Target, a PilZ domain-containing protein from Pseudomonadota (possibly one domain of it): MQPIEHNYSEKRDFIRMKLDTPVTIRCEGRESVALCRDLSASGLLLEAQSELAPGDHLRVSIPSTHETLTGLELEARVVRCERLGPGRHSLGLSIVAIH

Starting binder, a 121-residue nanobody: EVKLVESGGGLVQPGGSLRLSCAASGRIDLIIGMGWYRQTPGKQRDLVAGISSGGTIYYGDSVKGRFTISRDNTKNTVYLQMNSLKPEDTAVYYCAALIYPVSGRRLADYWGQGTQVTVSS

A model of the two together, with the target as the first chain:
Amino acid sequence: MQPIEHNYSEKRDFIRMKLDTPVTIRCEGRESVALCRDLSASGLLLEAQSELAPGDHLRVSIPSTHETLTGLELEARVVRCERLGPGRHSLGLSIVAIH
Amino acid sequence: EVKLVESGGGLVQPGGSLRLSCAASGRIDLIIGMGWYRQTPGKQRDLVAGISSGGTIYYGDSVKGRFTISRDNTKNTVYLQMNSLKPEDTAVYYCAALIYPVSGRRLADYWGQGTQVTVSS
Repeated sequence: MQPIEHNYSEKRDFIRMKLDTPVTIRCEGRESVALCRDLSASGLLLEAQSELAPGDHLRVSIPSTHETLTGLELEARVVRCERLGPGRHSLGLSIVAIH
Repeated sequence: EVKLVESGGGLVQPGGSLRLSCAASGRIDLIIGMGWYRQTPGKQRDLVAGISSGGTIYYGDSVKGRFTISRDNTKNTVYLQMNSLKPEDTAVYYCAALIYPVSGRRLADYWGQGTQVTVSS
């Protein structure tokens, strides 16, 4: 059996930028604020009060930190969810599209 | 496109210091963040240090307290000051940048060619 879970082949993101910035998430008409811990070419890590589960889709709005750049509007899918404490979860997201 | 050129690698004795530079050119207005990674043969590239355009700085655990990342926006250059070097720091050091997409569905990674750092007596 050939491992498709090779660290390199499964995770092609060698660059993961720690942002620690508030972002807006929207799912099924509900909007809330989450903390974006990091961002890579294909994914992001959020901390949020959330009922989202693996497989769920959401929109994420990341504000710009540069005067010459617009913010990022992206669609993402939850690929993992870990409980951090009462009402708080860590969400690993896969980026589906950027607008 | 973004182009990254590293410099400053070399041979140094344990306990010594080196300063790496990474000069960025091209569409530097698209840079979300830059950082340093290192790789030994047969292993994945490991995070050494990163700095986001918003100013967030972070380090890998093995270099915290010994290495310092900084940025000079007038030269579009990121530096890595490496102090108290150990044989374990021997690796090829790569500059990397994450950039805002011009088109397409993904943020883009750009890498320099790498610069060898060898710590040996």

The site on the target included a loop from Asp13 to Leu19, the segment Leu39 to Ala41, a loop around Thr65, and the strand residues Leu72 and Ile98. Numbering is sequential along each chain and follows no antibody scheme. All structures and binding changes came from a computational model assessing predicted interfaces, and none was measured.

Round 1 combined Ile32Leu, Gly54Val and Asp109Val. Binder Ile32 had no steady contact, Gly54 grazed target Thr65, and Asp109 lay against target Ile15, near the like-charged Asp13. These mutations made predicted affinity fall sharply. The variant could not be placed reliably on the target, leaving no contacts to explain the loss.

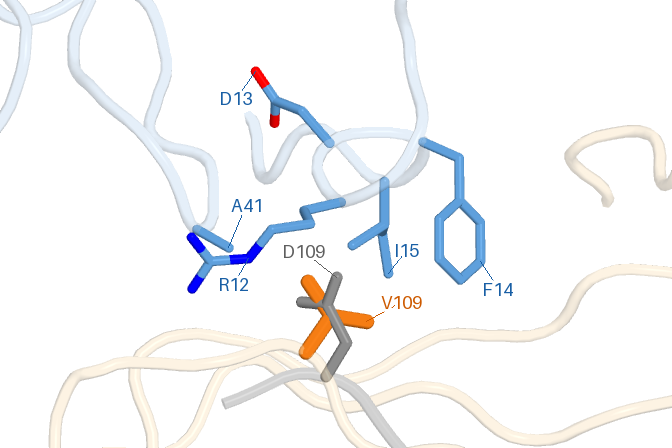
Asp109Val, with the old side chain gray, the new one orange, and target residues including Asp13 and Ile15 blue. Each close-up shows one of several predicted models, with close polar atoms joined by dashes; some don't hold up in repeat predictions, and the text doesn't count them.

Round 2 introduced Ser53Lys, Tyr100Leu and Arg106Lys. Binder Ser53 hydrogen-bonded to target Thr65, Tyr100 rested on target Leu69 and Leu72, and Arg106 made only glancing contacts. This set tended to worsen modelled binding greatly, and no dependable pose emerged. Losing a hydrogen bond and an aromatic ring may both have mattered.

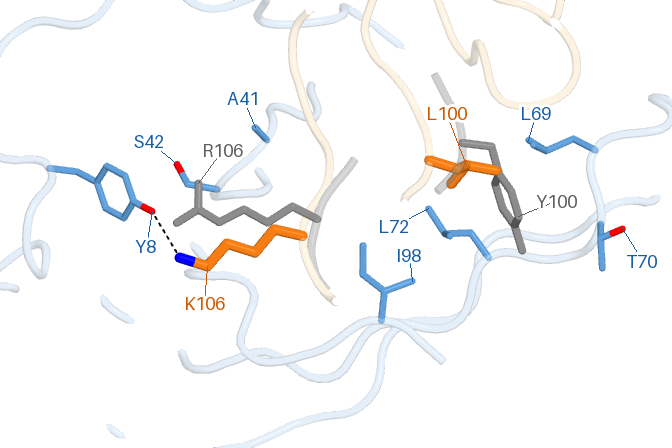
Arg106Lys and Tyr100Leu with target Ala41, Leu69, Leu72 and Ile98.

Round 3 made Ser52Asp alone, at a CDR2 serine that brushed target Met17, Lys18 and Leu19. The variant showed far poorer predicted binding and had no reliable pose. Despite the nearby lysine, a carboxylate was probably costly to bury beside two hydrophobic side chains.

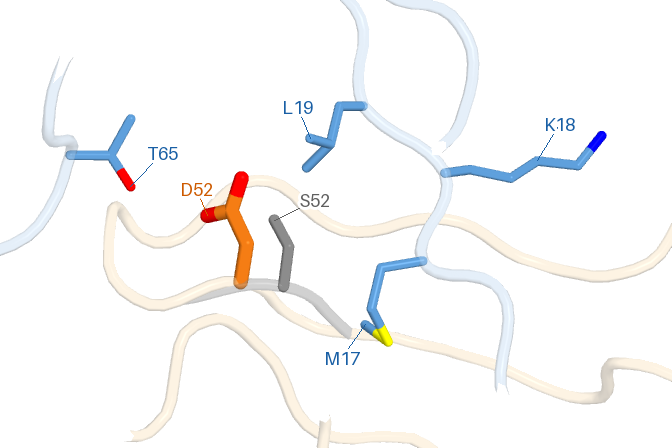
Ser52Asp with target Met17, Lys18 and Leu19.

Round 4 made Leu107Ile in CDR3, where the leucine packed against target Leu39, Ala41, Leu72 and Ile98. With this mutation predicted affinity rose, and the variant became the best design so far. Isoleucine kept the same partners, while binder Leu30 gained contact with target Leu69. Branching closer to the backbone may have fitted this hydrophobic patch better or steadied the loop.

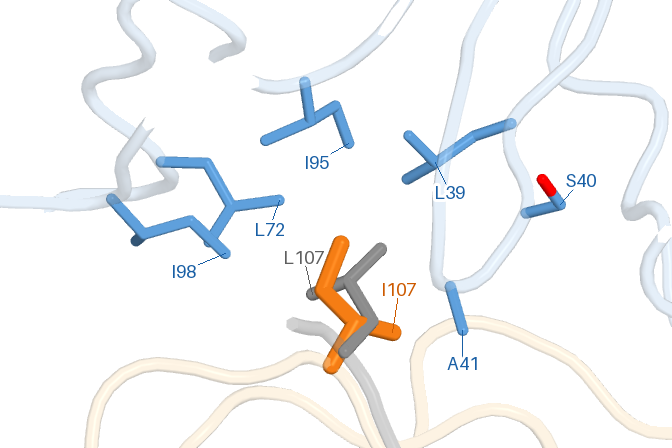
Leu107Ile with target Leu39, Ala41, Leu72 and Ile98.

Round 5 added Gly54Val, Thr56Ile and Tyr100Phe. Binder Gly54 skimmed target Thr65, Thr56 hydrogen-bonded to the target Leu19 backbone, and Tyr100 now bonded to target Ser64. Together the mutations worsened computed binding greatly. Val54 packed against target Thr65, but both hydrogen bonds disappeared with the hydroxyls, as did the bond from binder Ser53 to target Thr65. These polar losses plausibly outweighed the added packing.

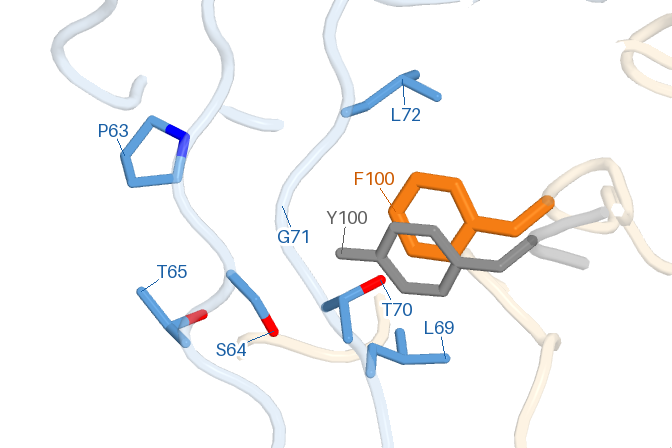
Tyr100Phe with target Ser64, Leu69 and Leu72.

Round 6 combined Ser52Ala, Leu98Phe and Asp109Gly. Binder Ser52 lightly touched target Lys18 and Leu19, Leu98 sat among target Ile15, Met17, Leu39 and Ser40, and Asp109 also met that isoleucine. The variant showed much poorer predicted binding, with no trustworthy pose. The ring may have crowded an enclosed position, or glycine may have loosened CDR3.

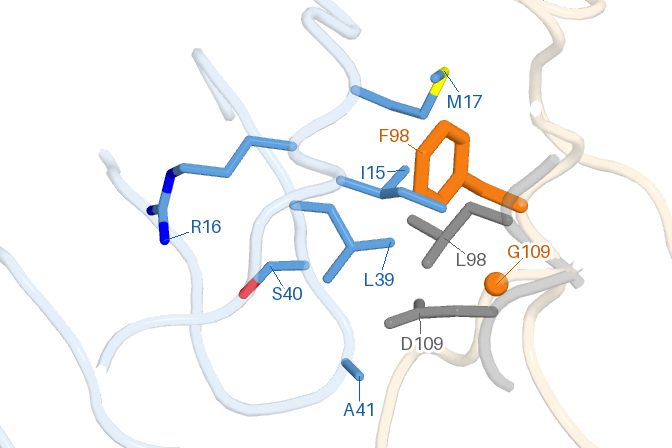
Leu98Phe and Asp109Gly, laid onto the earlier pose, with target Ile15, Met17 and Leu39.

Round 7 placed Leu98Val, Arg106Phe and Asp109Met in CDR3. Binder Leu98 and Asp109 shared target Ile15, while Arg106 just reached target Ile98. With the binder so modified, expected affinity fell steeply. No pose was convincing, so the cause stayed unclear, although valine may have been too short to replace leucine.

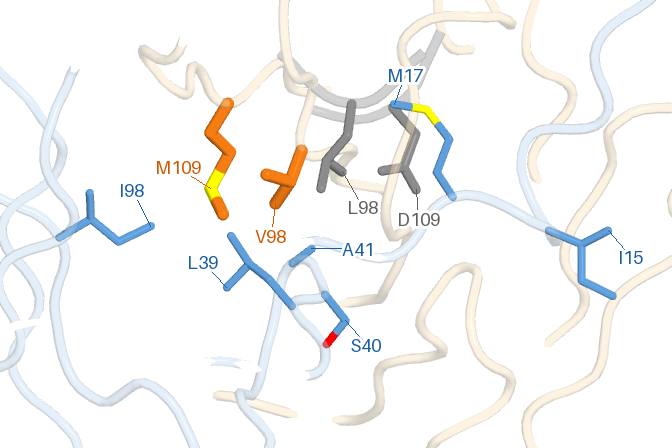
Leu98Val and Asp109Met with target Ile15, Met17 and Leu39.

Round 8 paired Leu98Tyr and Arg106Val with the reversion Ile107Leu. Binder Leu98 and Ile107 both contacted target Leu39, and Arg106 was peripheral. The combination worsened modelled binding severely and gave no reliable pose. It undid the gain of round 4, and the bulky tyrosine may have added to the cost.

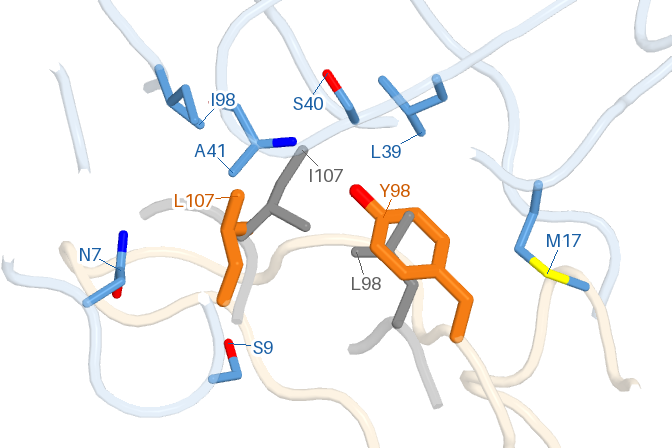
Ile107Leu and Leu98Tyr with target Met17, Leu39, Ala41 and Ile98.

Round 9 introduced Ile32Val, Ile51Ser and Tyr58Met. Binder Ile32 now leaned on target Leu39, Ile51 grazed target Met17, and Tyr58 hydrogen-bonded to the target backbone at Arg16 and Lys18. The variant showed far poorer computed binding. Met58 still packed against target Met17 and Lys18 but made neither bond, and the shorter Val32 hardly reached the target. Either loss could have contributed.

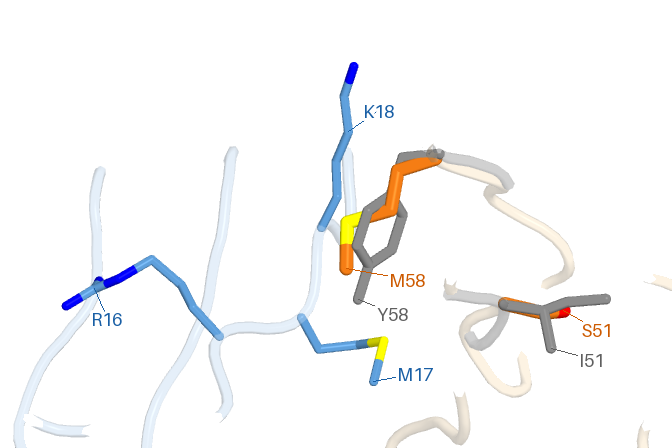
Tyr58Met and Ile51Ser with target Arg16, Met17 and Lys18.

Round 10 repeated Tyr58Met, now with Arg105Pro. The tyrosine held the target backbone, whereas the arginine only brushed target Ile98. Through this pair, predicted affinity fell. Pro105 remained marginal, and Met58 again packed without hydrogen bonds. That suggested the tyrosine hydroxyl was useful in this pose, though proline could also have strained CDR3.

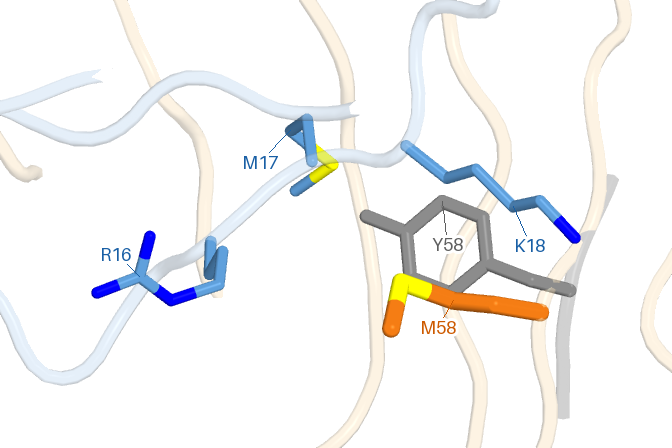
Tyr58Met with target Arg16, Met17 and Lys18.

Round 11 made Asp29Met and Ile107Ser. Binder Asp29 in CDR1 touched target His66, and Ile107 covered the patch around target Leu39 and Leu72. These mutations tended to worsen modelled binding greatly. The pose shifted, Met29 reached target Gly71 and Leu72, and Ser107 bonded to the target Ala41 backbone. A hydrogen bond was apparently poor compensation for isoleucine's hydrophobic packing.

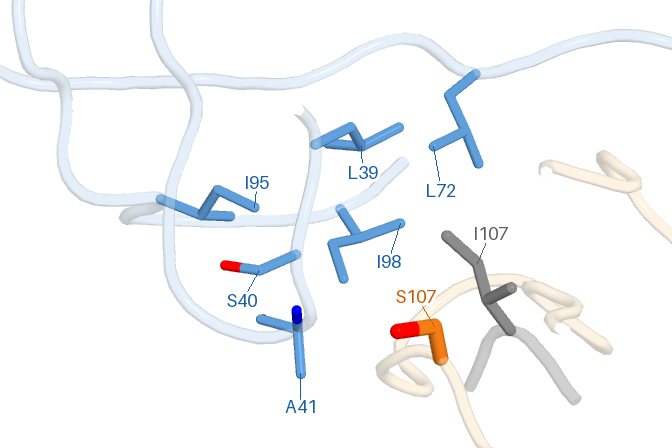
Ile107Ser with target Leu39, Ala41, Leu72 and Ile98.

Round 12 combined Ile32Leu, Ser52Ala and Pro101Arg. Binder Ile32 contacted target Leu39, Ser52 skimmed target Lys18 and Leu19, and Pro101 lay on target Leu72 and Ile98. The variant showed better predicted binding, and all three mutations joined Leu107Ile in the best design so far.

Leu32 met target Leu72, Ala52 packed against target Met17 and Leu19, and Arg101 had no steady partner. Binder Tyr100 picked up target Ile98, and Asp109 gained a bond to the target Ile15 backbone. Alanine plausibly suited the nonpolar spot where aspartate had fared badly, but its share of the gain was not isolated.

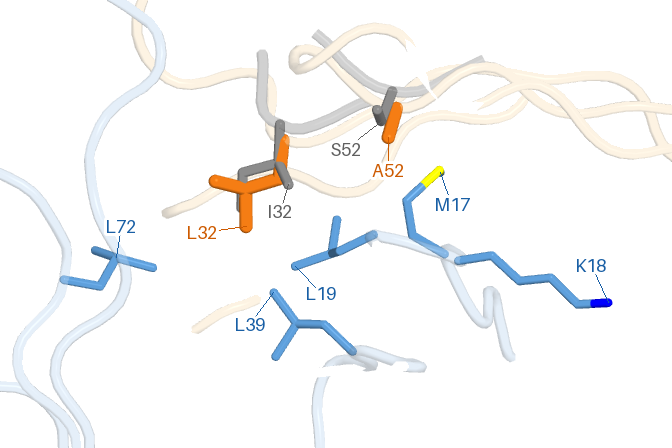
Ile32Leu and Ser52Ala with target Met17, Leu19, Leu39 and Leu72.

Round 13 put Asp29Tyr and Gly33Thr into CDR1. The aspartate touched target His66 and Leu69, and the glycine scarcely reached target Met17. With these changes, computed affinity dropped sharply. In a shifted pose, Tyr29 made little contact, and Thr33 packed against target Met17 while binder Ala52 lost it. A side chain at position 33 may have pushed the binder out of register.

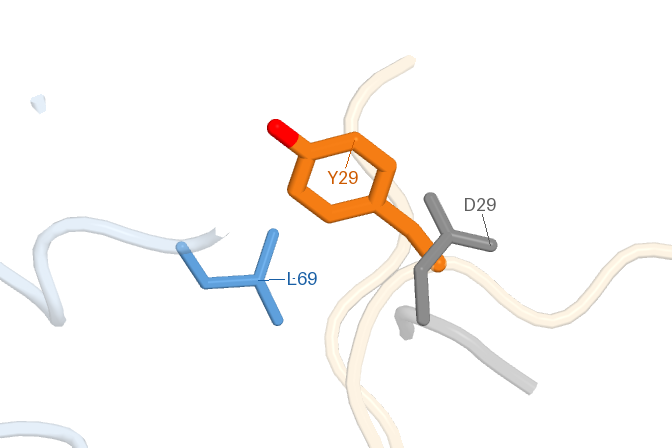
Asp29Tyr with target Leu69, the old binder laid onto the new pose.

Round 14 made Gly33Val and Asp109Tyr. Binder Gly33 lay near target Met17, and Asp109 bonded to the target backbone at Phe14 and Ile15. The pair worsened predicted binding greatly, leaving no credible pose. Crowding at position 33 was again possible, as was the loss of the aspartate's bonds.

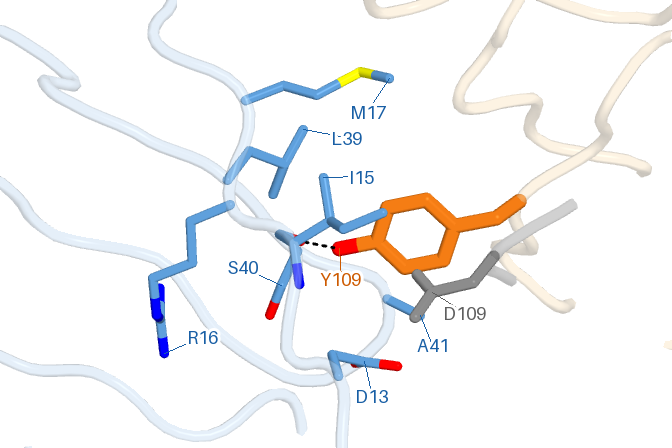
Asp109Tyr with target Asp13, Ile15 and Met17.

Round 15 returned to Gly54Val and Thr56Ile in CDR2. Binder Gly54 now had no steady contact, while Thr56 bonded to the target Leu19 backbone and touched target Asp20. The variant showed better modelled binding and became the best design so far.

The pose shifted, setting Val54 against target Ile62, Ser64, Gly71 and Leu72, with its backbone hydrogen-bonded to target Thr65. Ile56 packed against target Leu19 and Thr21. The added nonpolar burial probably outweighed the lost backbone bonds from binder Thr56 and Tyr58. Both mutations had appeared in round 5, so the difference pointed to keeping Tyr100, to the round 12 background, or to both.

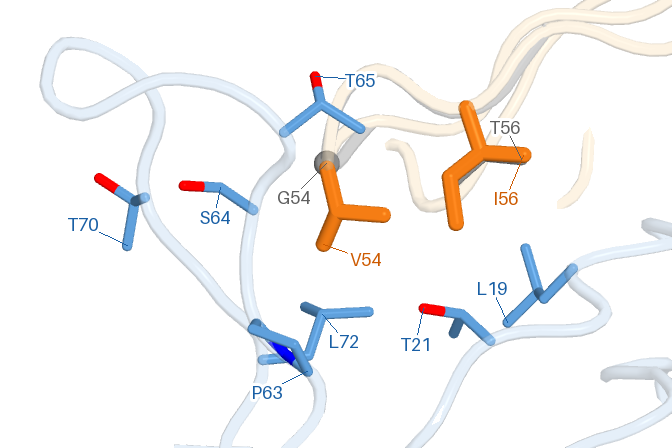
Gly54Val and Thr56Ile with target Leu19, Thr21, Thr65 and Leu72, the old binder laid onto the new pose.

Round 16 made Ala96Trp at the base of CDR3, where alanine touched target Ile15. Through this mutation, expected affinity fell. Tryptophan reached target Met17 as well, but the pose moved: binder Leu32 lost target Met17 and Ile98, and Val54 lost target Ile62. The large ring seemed to gain local contact at the expense of packing elsewhere.

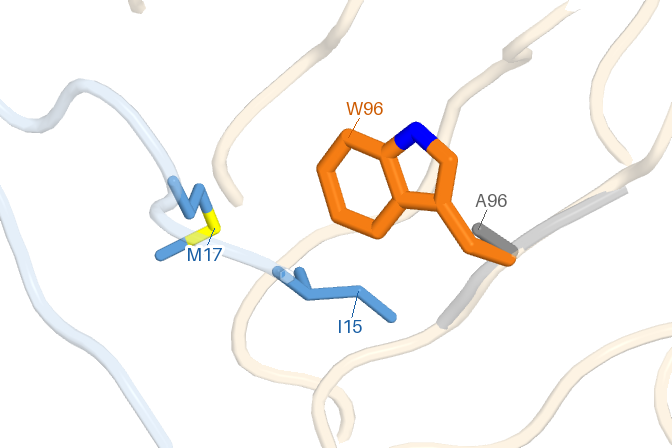
Ala96Trp with target Ile15 and Met17, the old binder laid onto the new pose.

Round 17 paired Ala97Leu with Leu98Tyr. Binder Ala97 grazed target Ile15, and Leu98 spanned target Ile15, Met17 and Leu39 to Ala41. These mutations worsened computed binding greatly. Leu97 found no steady partner, and although Tyr98 bonded to the target Ile15 backbone, it lost target Leu39 in a shifted pose. As in rounds 6 and 8, an aromatic ring may have been too large here.

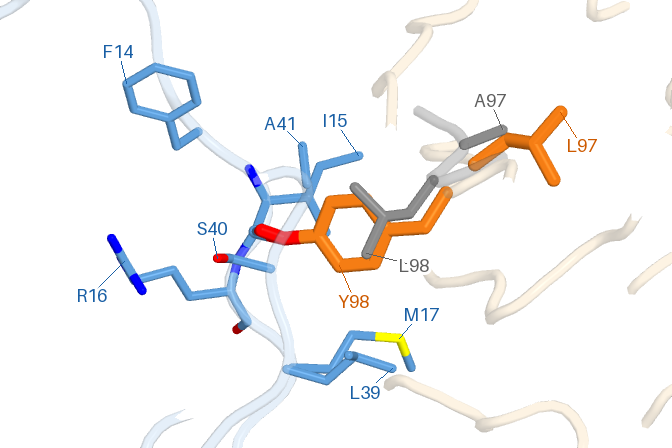
Leu98Tyr and Ala97Leu with target Ile15, Met17, Leu39 and Ala41.

Round 18 made Leu98Ile alone, replacing the leucine that bridged those same target segments. The variant showed essentially unchanged predicted binding and was not carried forward. Isoleucine kept target Ile15 and Met17 but gave up Leu39 to Ala41, suggesting that an aliphatic side chain of this size on the first two was sufficient.

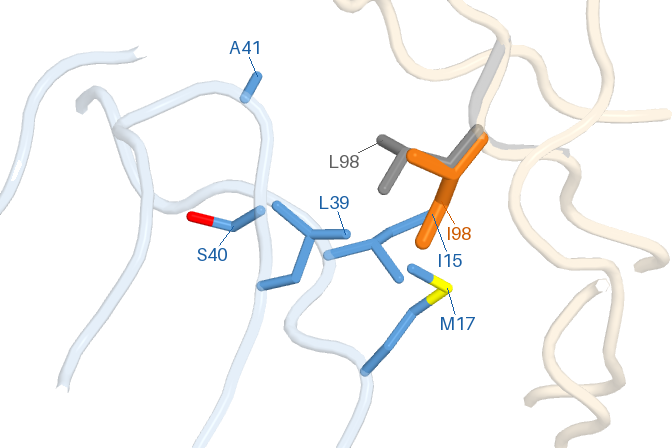
Leu98Ile with target Ile15, Met17, Leu39, Ser40 and Ala41.

The best design overall came from round 15: EVKLVESGGGLVQPGGSLRLSCAASGRIDLILGMGWYRQTPGKQRDLVAGIASVGIIYYGDSVKGRFTISRDNTKNTVYLQMNSLKPEDTAVYYCAALIYRVSGRRIADYWGQGTQVTVSS

It carried Ile32Leu, Ser52Ala, Gly54Val, Thr56Ile, Pro101Arg and Leu107Ile. Its interface was modelled with confidence, and its predicted binding was far better than that of the starting nanobody.

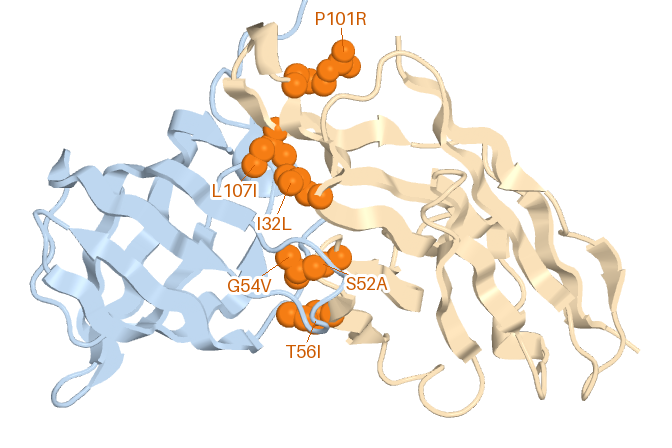
The final complex, with the target pale blue, the binder pale orange, and side chains that differ from the start as orange spheres.

Against this target, the predictions favored closely fitted aliphatic side chains. Binder position 98 took leucine or isoleucine against target Ile15 and Met17, and position 107 did best as isoleucine near target Ala41 and Ile98. Binder Leu32 bridged target Met17, Leu39, Leu72 and Ile98, while Ala52, Val54 and Ile56 gave CDR2 a nonpolar face, although these four were only tested in combinations. Retained aromatics completed the interface: binder Tyr37 bonded to the target backbone at Phe14 and Arg16, Trp111 covered target Phe14 and Ile15, Tyr58 lay on target Met17 and Lys18, and Tyr100 bonded to the target Ile98 backbone.

The predictions disfavored aspartate at binder position 52 and tryptophan at 96. With less certainty, because the mutations came in groups, they also argued against aromatics at 98, serine at 107, and replacing Gly33, Tyr58, Tyr100 or Asp109.